Interviewer: The target is the maltose/galactoside acetyltransferase domain-containing protein from Sellimonas intestinalis.

Target sequence: MDYEKFRLQVRDLATKAYKDLKEESKDYGELRQKCKKYCTGLLYRDKDMGNYVKGCFEKLFIHDLRDAQITHLSD

Starting nanobody, numbered sequentially along its chain: QVQLQESGGGLVQAGGSLRLSCAASLRIFSLHIMGWYRQAPGKEREFVATISVEGNTDYADSVKGRFTISRDNAKNTVYLQMNSLKPEDTAVYYCAAVYGFGTWIERNEEEYTYWGQGTQVTVSS

The predicted pose of the binder on its target:
């Protein structure tokens, strides 16, 4: 398998996992916690894959926040 | 609280069939590798079958071709269809779960995080 093709397949799988975690989350705070917990589980079993998925999640999370409204501390 | 609950065990004649279910209250069930193990009296617990997040499967040689593991993520449930049952299949059957990714499977029982209480399967000759 071509390395670039493999990387794209893993990114697609990570995106699906992120969407599943997002569906089970009520806000971005909870989503971040779930992403961290899931990636910690993966890192325990495969450090390189876990770090790659973590990186994918970070990019997706930053992308999501571009459209999110800022909440002030007095909310 | 995370729980796994097996059901569908019972007494069946040799050559018969049973379908085991494992209902999960796991958060993000769809992101877990699921497995089935069994333990006969006086023996160590042994691997039976496992299914990845994406649905890839693996089986112990002793059950290959007779048992089928499957999952229904909408129902948070994993199944074990057991056909052509033999007296040596008599055991307590346990389901187990651990976070996984893609096509990852897991045969090592020590890697599983969550375990059910077990359901008895008895196959009479």
């Amino acid at each position: 398998m071509d390395y670039e093709k493999f990387r794209l397949q893993v990114r697609d799988l990570a995106t699906k996992a992120y969407k599943d975690l997002k569906e089970e989350s009520k806000d971005y705070g909870e989503l971040r916690q779930k992403c961290k917990k899931y990636c910690t589980g993966l890192l325990y079993r495969d450090k390189d894959m876990g770090n790659y998925v973590k990186g994918c999640f970070e990019k997706l999370f930053i992308h999501d926040l571009r459209d999110a409204q800022i909440t002030h501390l007095s909310d | 609280q995370v729980q796994l609950q097996e059901s569908g065990g019972g007494l069946v004649q040799a050559g018969g069939s049973l379908r085991l279910s494992c209902a999960a209250s796991l958060r993000i069930f769809s992101l877990h590798i699921m497995g089935w193990y069994r333990q006969a009296p006086g023996k160590e617990r042994e691997f039976v079958a496992t299914i990845s997040v994406e649905g890839n499967t693996d089986y112990a040689d002793s059950v290959k071709g007779r048992f089928t593991i499957s999952r229904d993520n909408a129902k948070n449930t994993v199944y074990l269809q057991m056909n052509s049952l033999k007296p040596e299949d008599t055991a307590v059957y346990y389901c187990a779960a651990v976070y996984g990714f893609g096509t990852w499977i897991e045969r090592n029982e020590e890697e599983y995080t969550y375990w059910g209480q077990g359901t008895q399967v008895t196959v009479s000759s």

Designer: All structures and binding effects here are computed, not measured, and may be mistaken.

Interviewer: The first substitution is F101->Y, in the binder's CDR3. The phenylalanine sits among target residues V10, L13, A14, L42, M49 and V53. Is this variant predicted to bind more poorly than the start?

Designer: Yes, far more poorly, so the start remains the running best. The variant has no reliable modelled placement. Tyrosine adds only a hydroxyl, but this nonpolar pocket probably lacks the room or a hydrogen-bond partner for it.

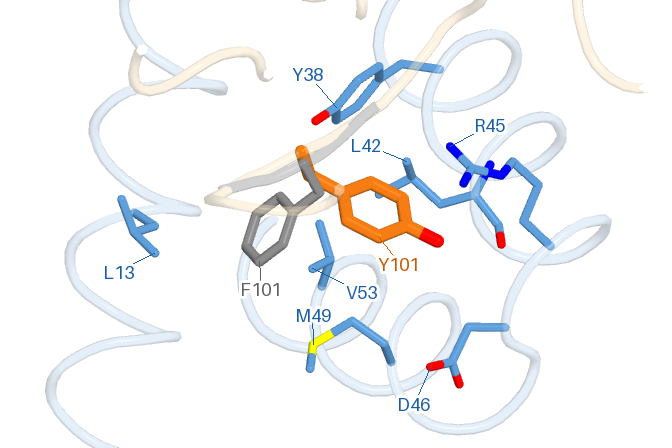
F101->Y overlaid on the earlier pose, with the old side chain gray, the new one orange and target residues, including L13, L42 and M49, blue. Each close-up shows one of several predicted models, with close polar atoms joined by dashes; the text follows the consensus of the predictions, so the two can differ.

Interviewer: In CDR2, the binder's E54 rests against target L13. Does E54->L make the binder stick better in the predictions?

Designer: Yes, it improves predicted binding and is carried forward. Leucine lies against the same L13. The likely gain is that a nonpolar side chain now meets a nonpolar neighbor, with no charged group to draw away from water.

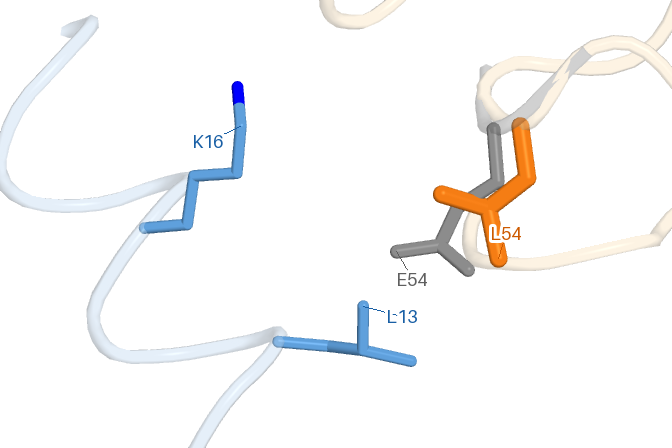
E54->L beside target L13 and K16.

Interviewer: Does F101->E, replacing the ring in the pocket around target L13, L42 and M49, enhance predicted binding?

Designer: No, it sharply reduces it, and F101 stays. No dependable bound arrangement emerges. Burying a carboxylate among hydrophobic side chains is costly, which probably adds to the loss of the ring.

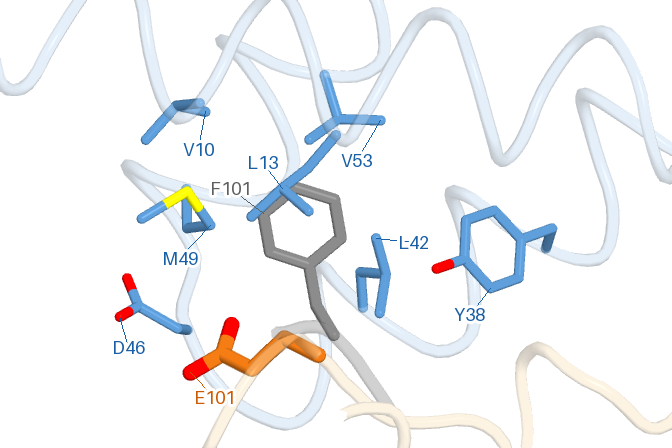
F101->E overlaid on the earlier pose, among target residues including V10, L13, L42 and M49.

Interviewer: The binder's I28, in CDR1, touches target L21 and E24. What would you expect I28->T to do to binding, if anything?

Designer: Probably strengthen it, so T28 joins L54 in the running best. Threonine contacts target D20 and L21 and hydrogen-bonds to E24 through both side chain and backbone. Its methyl and hydroxyl seem to suit this partly oily, partly acidic surface. Elsewhere, a backbone hydrogen bond to target R45 shifts from binder Y99 to I105.

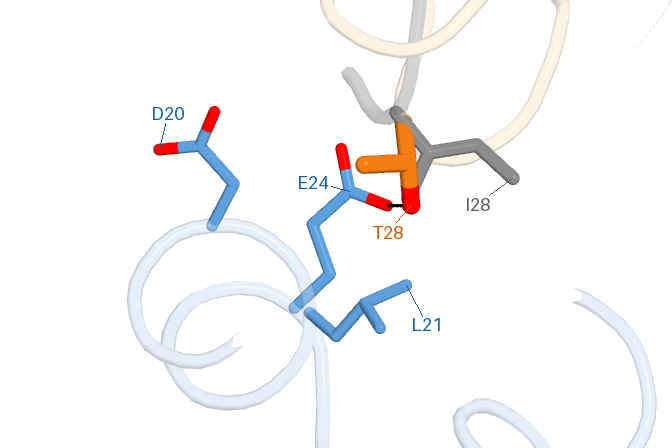
I28->T with target D20, L21 and E24.

Interviewer: In CDR3, Y99 lies against target K37 and Y38. Is the Y99->R variant expected to bind more poorly than the running best?

Designer: Yes, by a wide margin, so tyrosine stays. The modelled complex is too uncertain to show new contacts. Arginine presumably gives up aromatic packing while bringing a positive charge close to target K37.

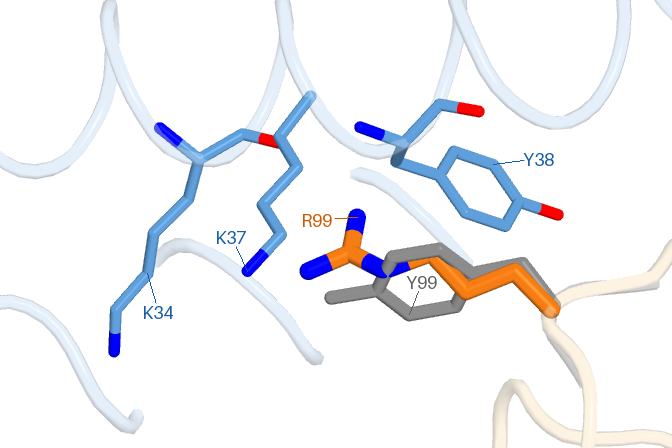
Y99->R overlaid on the earlier pose, near target K34, K37 and Y38.

Interviewer: At that same contact with target K37 and Y38, does Y99->F give a better predicted hold?

Designer: No, predicted binding stays roughly where it was, and the running best keeps Y99. Phenylalanine touches the same target residues, suggesting that the ring does the work and the hydroxyl matters little.

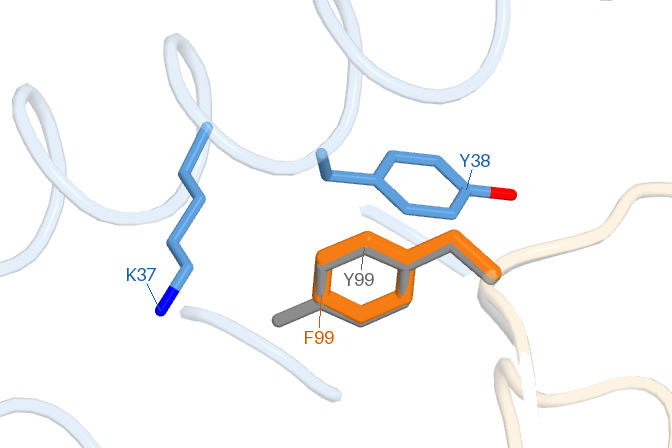
Y99->F beside target K37 and Y38.

Interviewer: The binder's E106, also in CDR3, forms a salt bridge with target R45. Does E106->Q enhance modelled binding?

Designer: Yes, it does, and Q106 is carried forward. Glutamine only grazes R45, so the contacts do not explain the gain. Perhaps the salt bridge returns less than it costs to pull the charged groups from water.

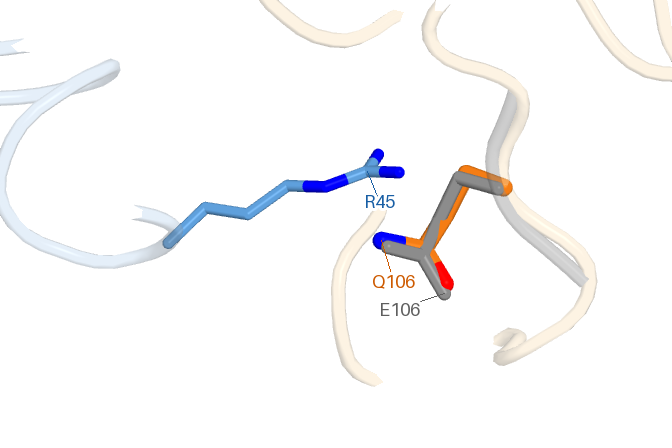
E106->Q with target R45.

Interviewer: With L54, T28 and Q106 in place, the binder's F101 still occupies its nonpolar pocket. What would you expect from F101->Y now?

Designer: Probably much weaker binding, so the running best is unchanged. Once again the variant cannot be placed with any certainty. The substitutions elsewhere apparently do not compensate for a hydroxyl here.

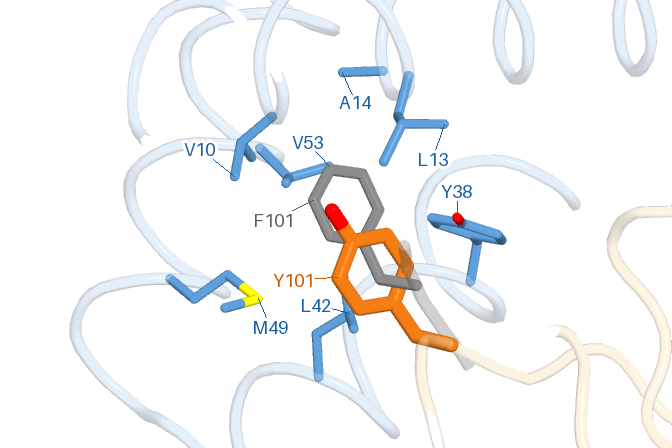
F101->Y among target residues including V10, A14, L42 and V53.

Interviewer: The binder's L54 leans on target L13. Is L54->F predicted to bind more poorly than the running best?

Designer: Yes, far more poorly, and leucine stays. There is no trustworthy placement to inspect. Since leucine outperforms both glutamate and phenylalanine, I infer that the site favors a nonpolar side chain of moderate size, and that a rigid ring fits badly.

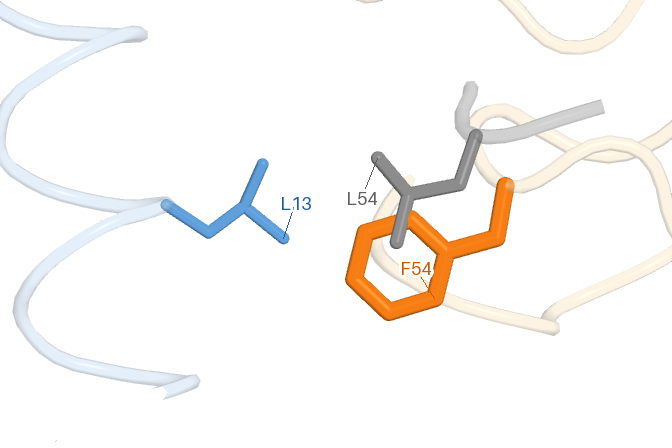
L54->F next to target L13.

Interviewer: Back in the pocket lined by target V10, L13, A14, L42, M49 and V53, does F101->V help the binder stick in the predictions?

Designer: No, it makes predicted binding much worse and is dropped. How this variant would sit is unresolved. Valine is hydrophobic, but probably too short to reach the pocket walls that phenylalanine spans.

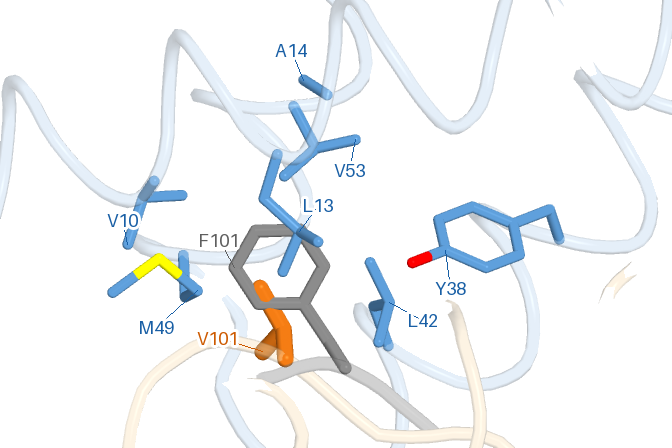
F101->V among target residues including L13, A14, M49 and V53.

Interviewer: The binder's Y99 still contacts target K37 and Y38. Does Y99->R enhance predicted binding now that Q106 is present?

Designer: No, it greatly reduces it again, so Y99 remains. No convincing complex appears. With phenylalanine tolerated and arginine disfavored in both backgrounds, this patch seems to prefer an uncharged ring.

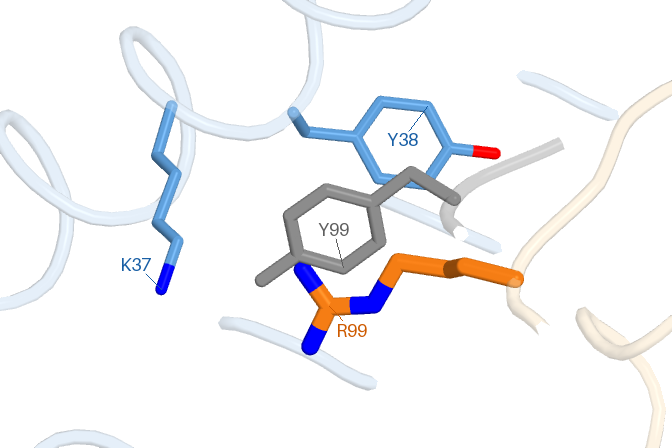
Y99->R beside target K37 and Y38.

Interviewer: In CDR1, R27 sits close to target K34, another positive charge. What would you expect R27->Q to do to the strength of binding?

Designer: Probably increase it, and this variant becomes the running best. Glutamine forms a hydrogen bond with K34. Its neutral amide can accept that bond from lysine, so a likely repulsion gives way to an attraction.

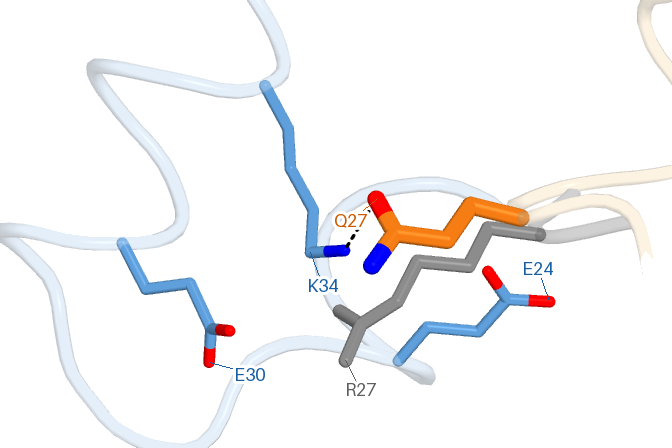
R27->Q with target E24, E30 and K34.

Interviewer: Further along CDR1, L31 nestles among target A17, L21 and Y38. Is the L31->Y variant expected to bind more poorly than the running best?

Designer: Yes, much more poorly, so L31 is kept. The variant's position on the target is uncertain. A long aromatic side chain with a polar tip probably crowds a space that leucine fits.

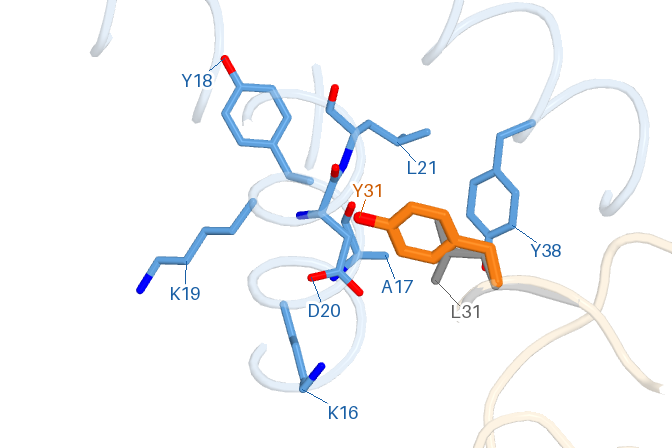
L31->Y overlaid on the earlier pose, near target residues including A17, D20, L21 and Y38.

Interviewer: In CDR3, W104 covers target L42, R45, D46 and M49. Does W104->G make the modelled binder stick better?

Designer: No, it makes predicted binding worse, and tryptophan stays. Glycine makes no lasting contact with the target, and the backbone hydrogen bond to target R45 moves from binder I105 back to Y99. Losing the broad indole surface is the likely cost.

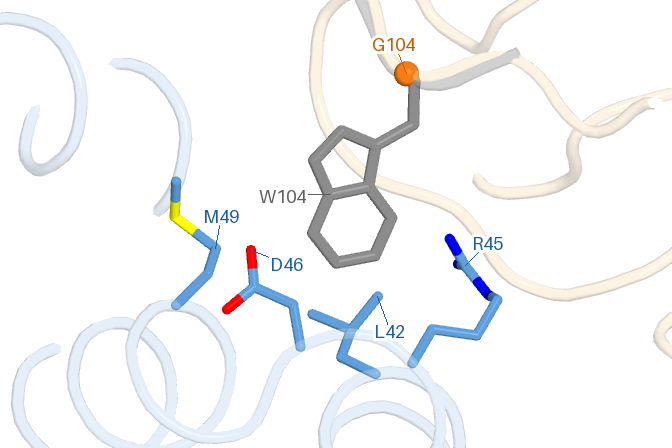
W104->G with target L42, R45, D46 and M49.

Interviewer: Does W104->Q, replacing the same ring over that patch, enhance predicted binding?

Designer: No, it reduces it severely, so W104 is retained. Glutamine only brushes target L42, R45 and M49, and the backbone bond to R45 again passes from binder I105 to Y99. A flexible amide seems a poor stand-in for the ring, though the contacts do not explain why it fares worse than glycine.

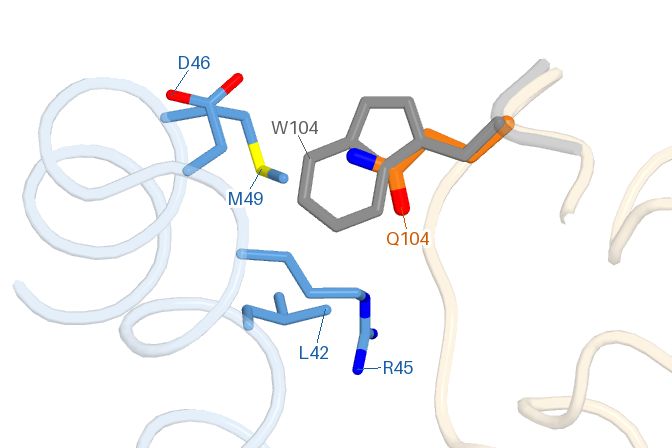
W104->Q with target L42, R45, D46 and M49.

Interviewer: With Q27 now in the binder, F101 keeps its place among target V10, L13, A14, L42, M49 and V53. What would you expect F101->V to do here?

Designer: Probably weaken binding greatly, leaving the running best as it is. Again there is no reliable bound structure, in keeping with the idea that valine leaves too much of the pocket empty.

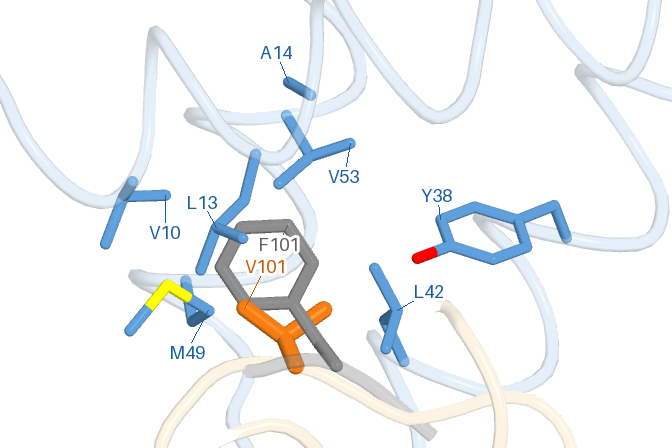
F101->V among target residues including V10, L13, L42 and M49.

Interviewer: Which design is best overall?

Designer: The one carrying R27->Q, I28->T, E54->L and E106->Q. It is predicted to bind far better than the start, and its interface is modelled with confidence.

Its sequence: QVQLQESGGGLVQAGGSLRLSCAASLQTFSLHIMGWYRQAPGKEREFVATISVLGNTDYADSVKGRFTISRDNAKNTVYLQMNSLKPEDTAVYYCAAVYGFGTWIQRNEEEYTYWGQGTQVTVSS

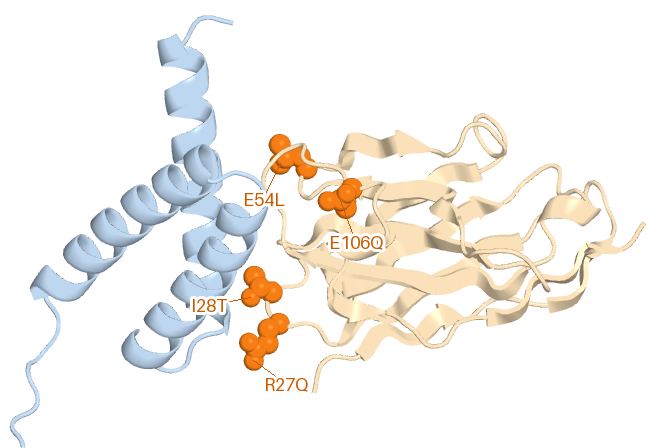
The whole final complex, with the target pale blue, the binder pale orange and the side chains that differ from the start as orange spheres.

Interviewer: What does this target want from a binder?

Designer: The predictions favor a closely fitted hydrophobic center. On the binder, that means phenylalanine at 101 for the nonpolar pocket, tryptophan at 104 over target L42 and M49, and tyrosine or phenylalanine at 99 against target K37 and Y38. Leucine suits both binder position 31, beside target A17 and L21, and position 54, on target L13.

Around that center they favor neutral polar side chains: binder Q27 for target K34, binder T28 for target E24, and glutamine over glutamate at 106, even at the price of a salt bridge. Hydrogen bonds also link binder S30 to target D20, and the backbones of binder G100 and I105 to target Y38 and R45, though no variant substitutes those positions.

They disfavor a hydroxyl, a negative charge or a short side chain at binder position 101, arginine at 99, loss of the ring at 104, and bulky aromatics at 31 or 54.